User: Here is the target, the CUB domain of human ADAMTS13: CDMQLFGPWGEIVSPSLSPATSNAGGCRLFINVAPHARIAIHALATNMGAGTEGANASYILIRDTHSLRTTAFHGQQVLYWESESSQAEMEFSEGFLKAQASLRGQYWTLQSWVPEMQDPQSWKGKEGT

And the starting design, a 63-residue minibinder: GKSIAIYADLERDENGNYILHFKAKVDGKVAEKKTLKLSKEELNNFWEIFKEEVPKIIAKVLQ

Co-folded model of the target and the binder:
Amino acid sequence: CDMQLFGPWGEIVSPSLSPATSNAGGCRLFINVAPHARIAIHALATNMGAGTEGANASYILIRDTHSLRTTAFHGQQVLYWESESSQAEMEFSEGFLKAQASLRGQYWTLQSWVPEMQDPQSWKGKEGT
Amino acid sequence: GKSIAIYADLERDENGNYILHFKAKVDGKVAEKKTLKLSKEELNNFWEIFKEEVPKIIAKVLQ
């Protein structure tokens, strides 16, 4: 199961288990913003289940489709992630779907070409809020 | 359950090789770090390497 989101911001809602998703071995969600822009994701993962091995491993992967920056999440948590390019990919593992886990949150556009892209915490400190 | 986040960060060394740093946090605290040195050819398989490591790291920090 492959899904696409377009626009400068939007809601992220993970796929539910269904005949289409149960046969896919996992689901992917692509998020697309304007060229030369970046993506921020802020979401809550719930009901992630305890599966840790093989096809039962429950995780969410988020990656920049252009760079190698990737993060994996397991277990209930608030997640925050930023891309380096204008397209991000989220993968919901088969175990995530089987556990009937949920990810719900938002994405929005970040201004590209920030002088310290690889260290956003130092950039946030300079802005004061 | 525990909350796990696994970050992969890439660094270039002075010889043109890539240093892949894994950092796993459990409930917000760093629980595991791992470093792999990758050639440019191995970097082409980075996604597969990361996907193989994720379940292993999850299992290790949980049990």
């Amino acid at each position: 199961c492959d899904m696409q989101l377009f626009g400068p911001w939007g809601e992220i809602v993970s796929p539910s288990l269904s005949p289409a998703t149960s046969n896919a071995g996992g689901c992917r969600l692509f998020i697309n913003v304007a060229p030369h822009a970046r993506i921020a994701i802020h979401a809550l993962a719930t009901n992630m289940g305890a599966g840790t091995e093989g096809a039962n491993a429950s995780y969410i992967l988020i990656r920049d489709t252009h760079s190698l920056r990737t993060t994996a999440f397991h277990g209930q948590q608030v997640l925050y992630w930023e891309s380096e390019s204008s397209q991000a990919e989220m993968e919901f593992s088969e175990g995530f779907l089987k556990a009937q886990a949920s990810l719900r949150g938002q994405y929005w556009t970040l201004q590209s070409w920030v002088p310290e892209m690889q260290d956003p915490q130092s950039w946030k400190g300079k802005e004061g809020t | 359950g525990k909350s796990i986040a696994i970050y992969a960060d890439l660094e270039r060394d002075e010889n043109g090789n890539y240093i892949l740093h894994f950092k796993a946090k459990v409930d917000g605290k760093v629980a595991e770090k791992k470093t792999l040195k990758l050639s440019k050819e191995e970097l082409n398989n980075f996604w597969e390497i990361f996907k193989e490591e994720v379940p292993k790291i999850i299992a290790k920090v949980l049990q």

How does it sit?

Advisor: The binder's first strand pairs with a target strand, with Ile4, Ile6 and Ala8 making backbone hydrogen bonds to target His74, Ala72 and Thr70. Its second helix lies alongside, resting Phe46, Trp47, Phe50, Val54 and Ile58 on the target. All structures and outcomes here are computed, and none is confirmed by experiment.

User: Binder Ala5 touches target Phe73, and Ile6 pairs with target Ala72. Would A5V/I6Y tighten or loosen the grip?

Advisor: Loosen it greatly, the prediction says. No reliable pose remains. The larger side chains may disturb the strand pairing, though either could be responsible.

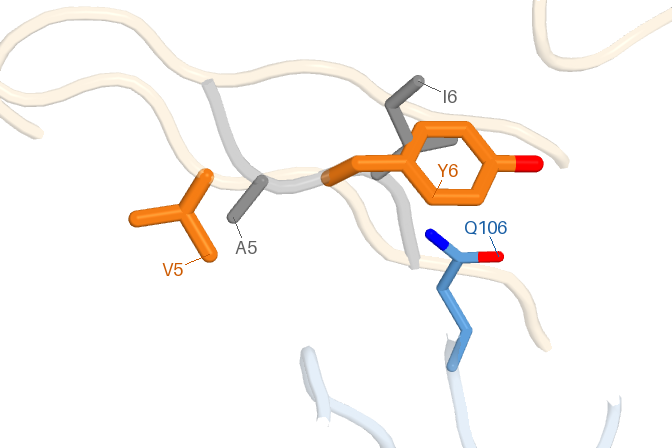
A5V/I6Y with the binders superposed near target Gln106, old side chains in gray, new in orange and target residues in blue. Only one of the repeated predictions is pictured each time, with dashes for its possible hydrogen bonds; the discussion ignores those that don't recur across predictions.

User: Binder Ile4 contacts target His74 and Gln77, Phe50 covers target Leu61 and Thr70 through Ala72, and Lys51 forms a salt bridge with target Glu91. What consequence does I4S/F50Q/K51N have?

Advisor: Predicted binding becomes much weaker, with no dependable placement. These polar, neutral replacements probably sacrifice both hydrophobic packing and a charge pair.

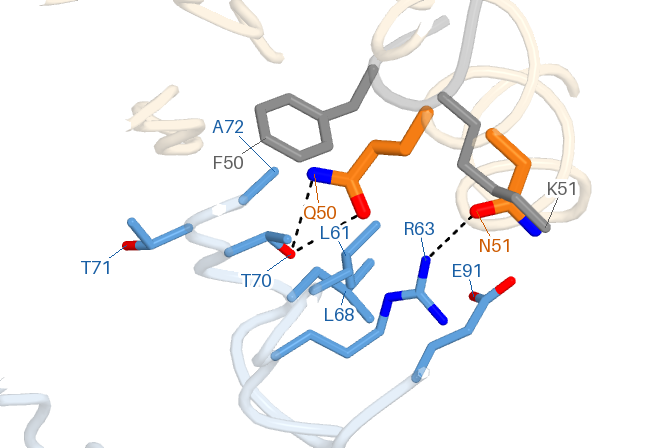
F50Q/K51N beside target Leu61, Thr70, Ala72 and Glu91.

User: Binder Lys2 grazes target His74 and Gly75, while Ile6 pairs with target Ala72. Does K2S/I6N cost anything?

Advisor: Yes, much of the predicted binding, and the pose becomes uncertain. Asparagine suits strands less well than isoleucine, a plausible but unisolated cause.

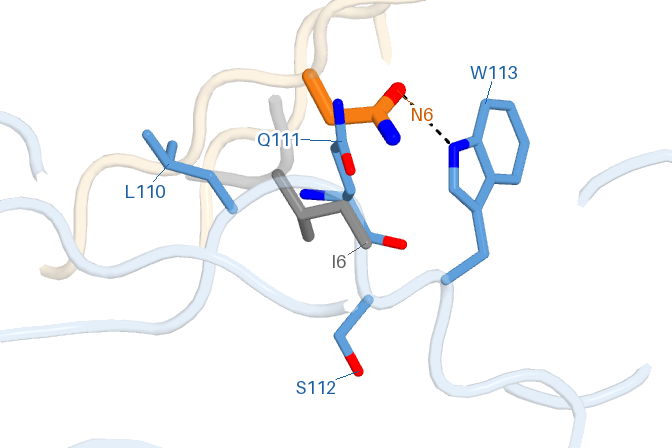
I6N with the binders superposed near target Leu110 through Trp113.

User: Binder Ser3 hydrogen-bonds to the target's Gln76 backbone, and Ile4 leans on target His74. Would S3N/I4V tighten or loosen the hold?

Advisor: Neither, by the prediction. Asn3 and Val4 keep the same contacts, probably because one is still polar and the other still favors a strand. The starting design remains the incumbent, the best so far.

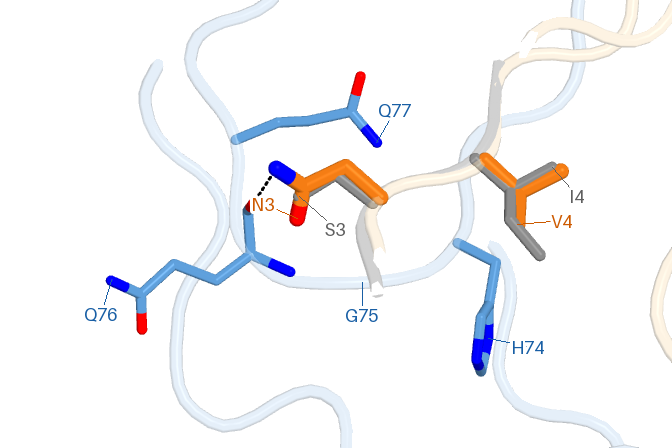
S3N/I4V beside target His74 through Gln77.

User: Binder Tyr7 rests on target Thr71, and Ile58 on target Thr52 and His74. What does Y7F/I58L do to binding?

Advisor: Predicted binding is about unchanged, so the incumbent stays. Both conservative replacements keep their partners. New contacts with target Trp123 through Gly125, alongside a lost one with Leu68, bring no net benefit.

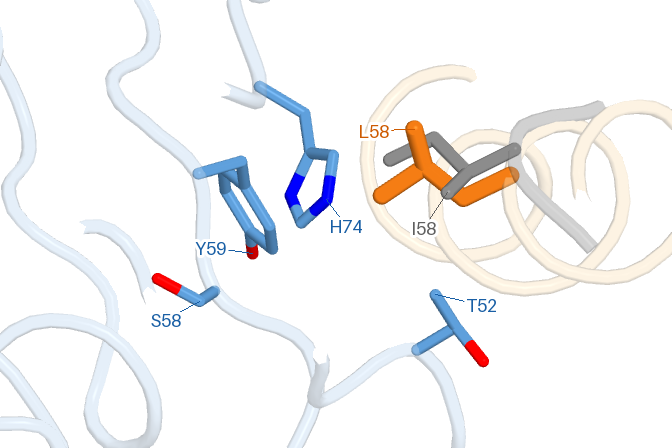
I58L beside target Thr52, Tyr59 and His74.

User: Binder Ser3 bonds to target Gln76, and Leu43 touches target Leu68. Is there a cost to S3T/L43I?

Advisor: Yes, predicted binding falls. Ile43 keeps its contact, but Thr3 loses the hydrogen bond. Binder Trp47 also leaves target Leu61, and binder Lys51 approaches the similarly charged target Arg63. Any of these could contribute.

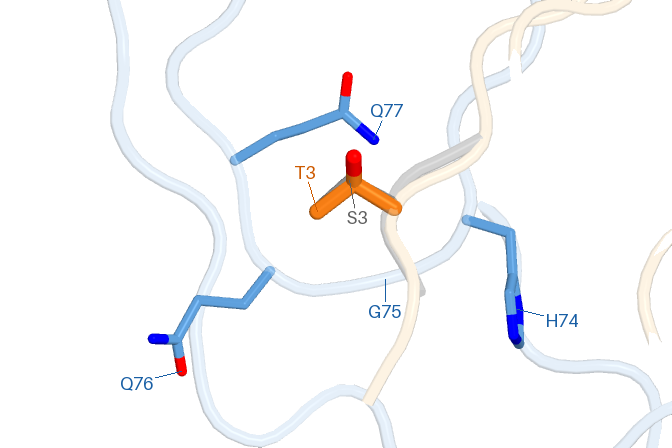
S3T beside target His74 through Gln77.

User: Binder Ile4 lies against target His74, and Ala59 hardly reaches target Thr52 and Glu53. Would I4V/A59K tighten or loosen the grip?

Advisor: Tighten it, as modelled, and this candidate becomes the incumbent. Val4 preserves the strand contacts and Lys59 forms a salt bridge with target Glu53, although binder Ser3 loses its hydrogen bond. Since I4V earlier appeared in a neutral candidate, the charge pair is the likelier explanation, though it is not tested alone.

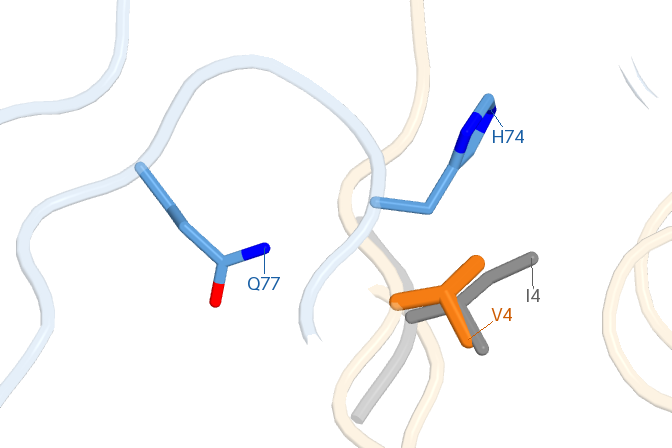
I4V beside target His74 and Gln77.

User: Binder Val4 and Ala8 pair with target His74 and Thr70, while Glu11 has no regular partner. What follows from V4I/A8W/E11N?

Advisor: Computed binding becomes far weaker, without a trustworthy pose. Isoleucine fits position 4 in the starting design, so crowding by tryptophan is a more plausible cause.

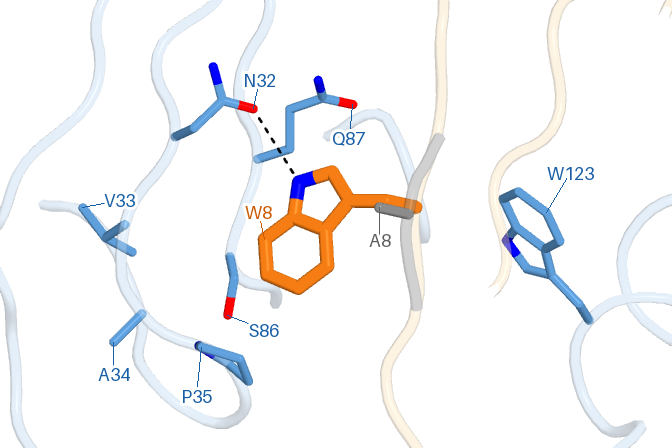
A8W with the binders superposed near target Asn32 through Pro35 and Trp123.

User: Binder Lys2 skims target His74 and Gly75, and Phe46 sits on target Leu68. Does K2Q/F46I cost any binding?

Advisor: No, it gains predicted binding, and both mutations carry forward. Gln2 stays peripheral, Ile46 has no lasting target contact, and some packing on target Leu61, Leu68 and Thr70 disappears. The contacts do not explain the gain.

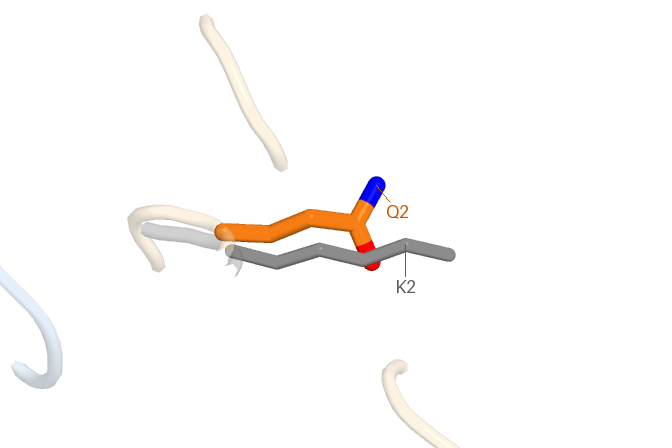
K2Q, with no target residue close enough to draw.

User: Binder Ser3 touches target Gln77, Val4 pairs with target His74, and Asp9 brushes target Arg69. Would S3T/V4I/D9S tighten or loosen the hold?

Advisor: Loosen it sharply in the prediction, leaving the placement unsure. S3T now appears in two weaker candidates, hinting that branching fits poorly there, but other mutations accompany it both times.

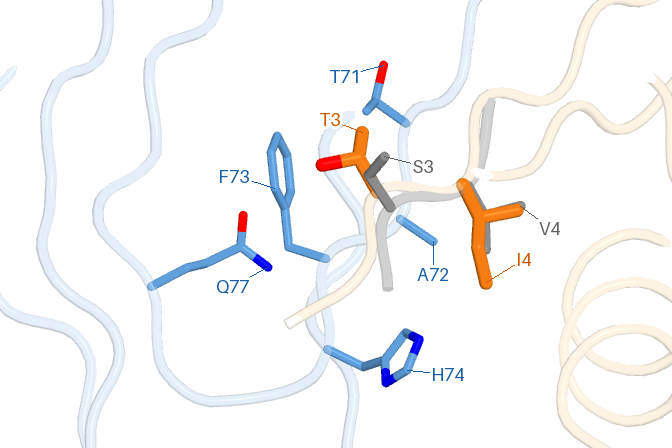
S3T/V4I with the binders superposed near target Thr71 through His74 and Gln77.

User: Binder Trp47 lies on target Arg63, while Asn45 and Ile46 lack consistent contacts. What consequence does N45D/I46P/W47T have?

Advisor: Predicted binding becomes stronger, making this the incumbent. Asp45 and Pro46 stay off the target, Thr47 only grazes target Arg63 and Glu91, and binder Lys51 loses its salt bridge. The contacts offer no explanation, but aspartate followed by proline often starts a helix well, so the benefit may lie in the binder's fold.

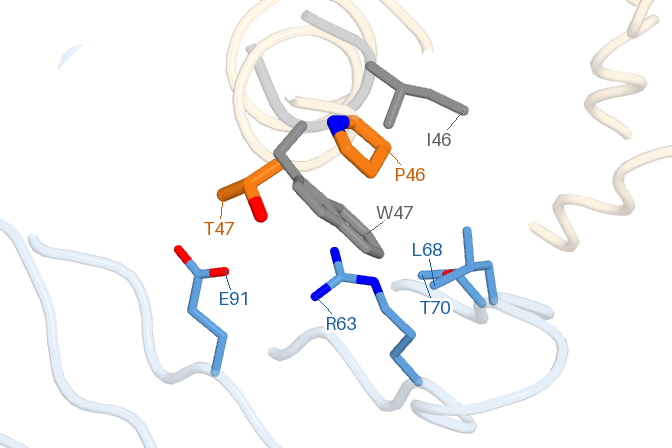
I46P/W47T near target Arg63, Leu68, Thr70 and Glu91.

User: Binder Ser39 and Lys40 have no stable target partners. Does S39T/K40E cost anything?

Advisor: No cost; predicted binding holds. The replacements also stay out of contact, which may be why even a charge reversal matters little. Neither is kept.

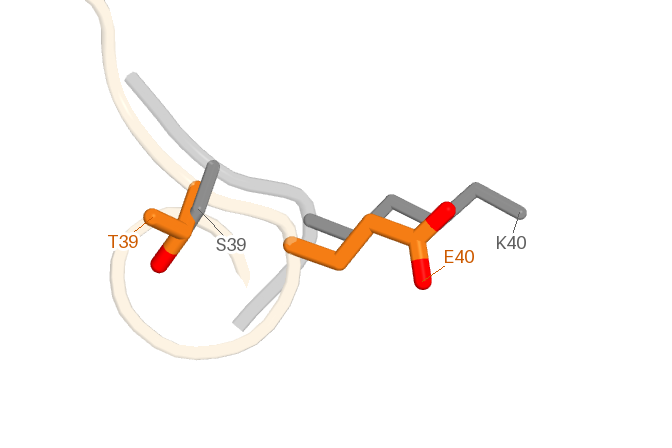
S39T/K40E, with no target residue within drawing range.

User: Binder Ser3 again bonds to target Gln76, Phe50 rests on target Thr70, and Lys51 skims target Tyr59 and Glu91. Would S3Q/F50E/K51L tighten or loosen the grip?

Advisor: Loosen it severely, as computed, with no convincing pose. As with the earlier glutamine, a polar residue at position 50 may spoil hydrophobic packing, although both candidates also remove Lys51.

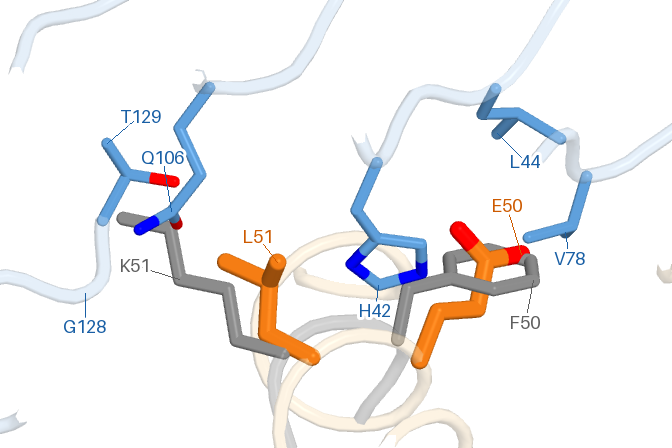
F50E/K51L with the binders superposed near target His42, Leu44, Val78 and Gln106.

User: Binder Ser3 contacts target Gln76 and Gln77, and Ile6 both pairs with and leans on target Ala72. What does S3L/I6V do?

Advisor: Predicted binding becomes much weaker, and the binder has no settled position. Leucine cannot make a side-chain hydrogen bond, and valine offers less bulk for packing. Either loss might matter.

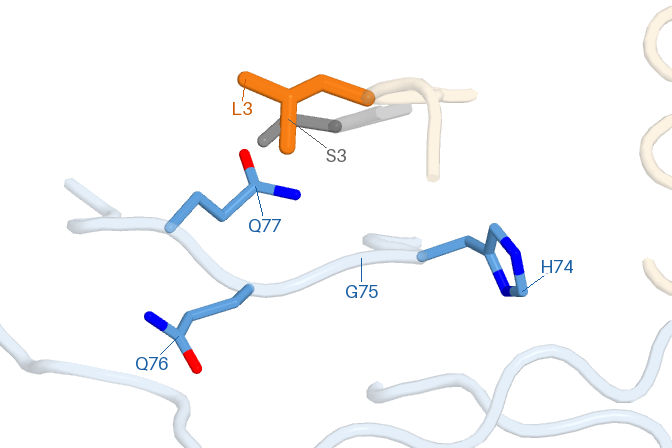
S3L beside target His74 through Gln77.

User: Binder Tyr7 and Phe50 lie on target Thr71 and Thr70, respectively, while Lys23 is off the interface. Is there a price for Y7D/K23L/F50I?

Advisor: No, predicted binding improves, and all three join the incumbent. Asp7 hydrogen-bonds to target Thr71, Ile50 retains target Thr70, and Leu23 stays uninvolved. Binder Thr47 settles against target Arg63, and binder Lys51 against target Leu61 and Glu91, while some packing elsewhere is lost. A polar partner for threonine and a smaller hydrophobe may seat the binder better, but their shares are unknown.

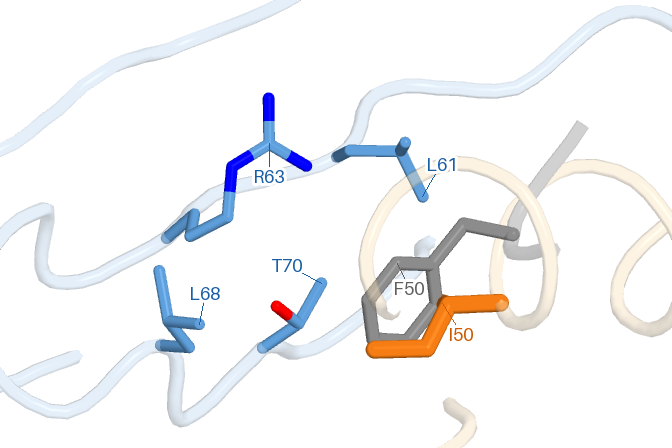
F50I near target Leu61, Arg63, Leu68 and Thr70.

User: Binder Val4 and Ala8 make backbone bonds to target His74 and Thr70. Would V4W/A8T tighten or loosen the hold?

Advisor: Loosen it greatly, by the prediction. The backbone bonds survive, Trp4 spreads over target Ala72 through His74, and Thr8 adds a bond to target Thr70. However, binder Ser3, Lys51 and Val54 lose their packing on target Gln77, Glu91 and Tyr59. Extra bulk on the strand may displace the neighboring helix.

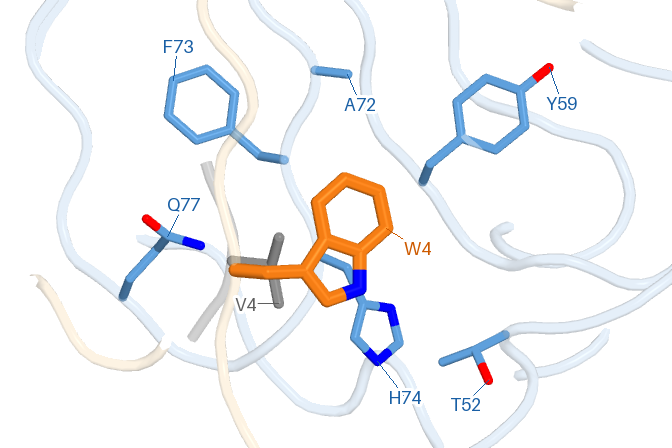
V4W near target Thr52, Tyr59 and Ala72 through His74.

User: Binder Ser3 and Asp7 hydrogen-bond to target Gln76 and Thr71. What consequence does S3P/D7E have?

Advisor: Essentially none for predicted binding, and the incumbent stays. Pro3 still touches target Gln77, while Glu7 only brushes target Thr70 and Thr71. Both hydrogen bonds vanish, suggesting that neither is essential.

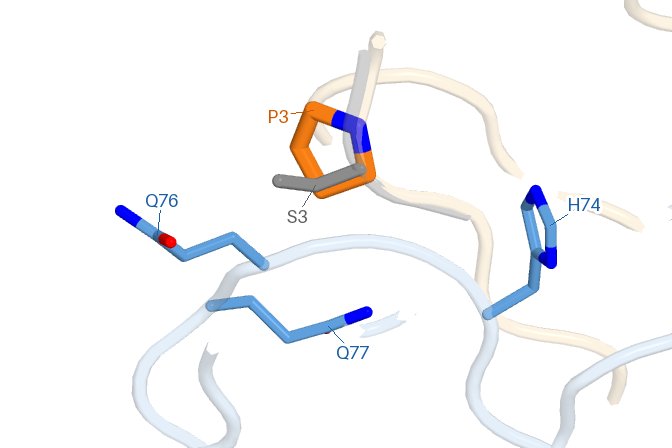
S3P beside target His74, Gln76 and Gln77.

User: Binder Gly1 and Lys33 make no sustained target contact. Does G1S/K33R cost anything?

Advisor: No, it gains slightly in predicted binding, and both mutations are kept. Neither new residue engages the target, so contacts leave this unexplained.

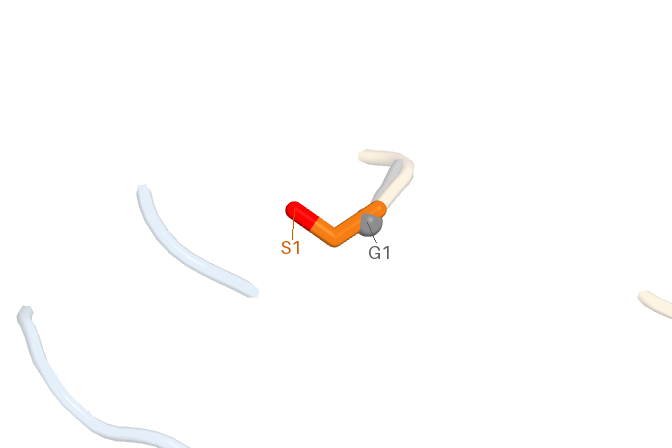
G1S, with no target residue near enough to show.

User: Binder Asn17 and Leu43 have no steady partners on the target in this incumbent. Would N17E/L43A tighten or loosen the grip?

Advisor: Tighten it a little, as modelled, and this candidate takes over. Glu17 and Ala43 also sit outside the interface, which offers no clear reason.

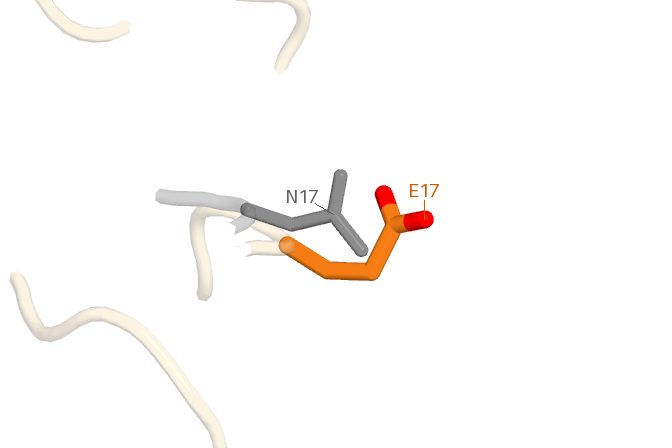
N17E, with no target residue close enough to appear.

User: Which design is best overall?

Advisor: This last incumbent, with a confident modelled interface and far better predicted binding than the start: SQSVAIDADLERDENGEYILHFLAKVDGKVAERKTLKLSKEEANDPTEIIKEEVPKIIKKVLQ

It carries G1S/K2Q/I4V/Y7D/N17E/K23L/K33R/L43A/N45D/F46P/W47T/F50I/A59K.

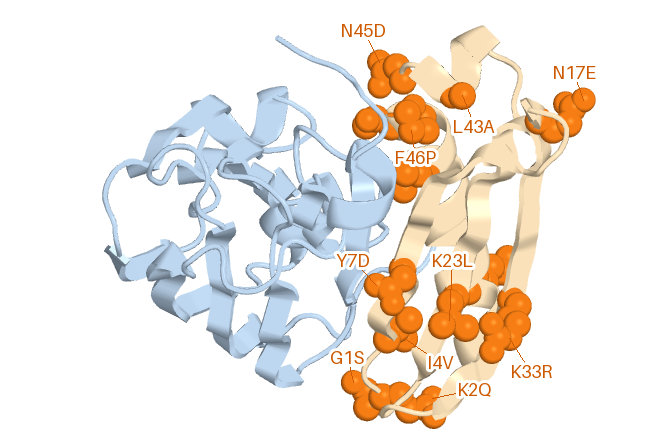
The final complex, with the target pale blue, the binder pale orange and side chains that differ from the start as orange spheres.

User: What does this target want from a binder?

Advisor: The predictions favor a strand whose positions 4, 6 and 8 pair with target His74, Ala72 and Thr70. That means valine or isoleucine at 4, isoleucine at 6, and alanine at 5 and 8. Position 7, facing target Thr71, accepts aromatic or acidic residues.

On the helix, they favor hydrophobic side chains: binder Ile50 on target Thr70, Val54 on target Tyr59 and Ala72, Pro55 on target Ala57, and Ile58 on target Thr52 and His74. Around these, binder Thr47 meets target Arg63, and binder Lys51 and Lys59 form salt bridges with target Glu91 and Glu53. Aromatic rings at 46, 47 and 50 appear dispensable.

Because the mutations come in groups, individual preferences remain inferences. With that limit, the predictions argue against enlarging binder positions 4, 5 and 8 beyond those residues, replacing Ile6, putting threonine at 3, or making position 50 polar.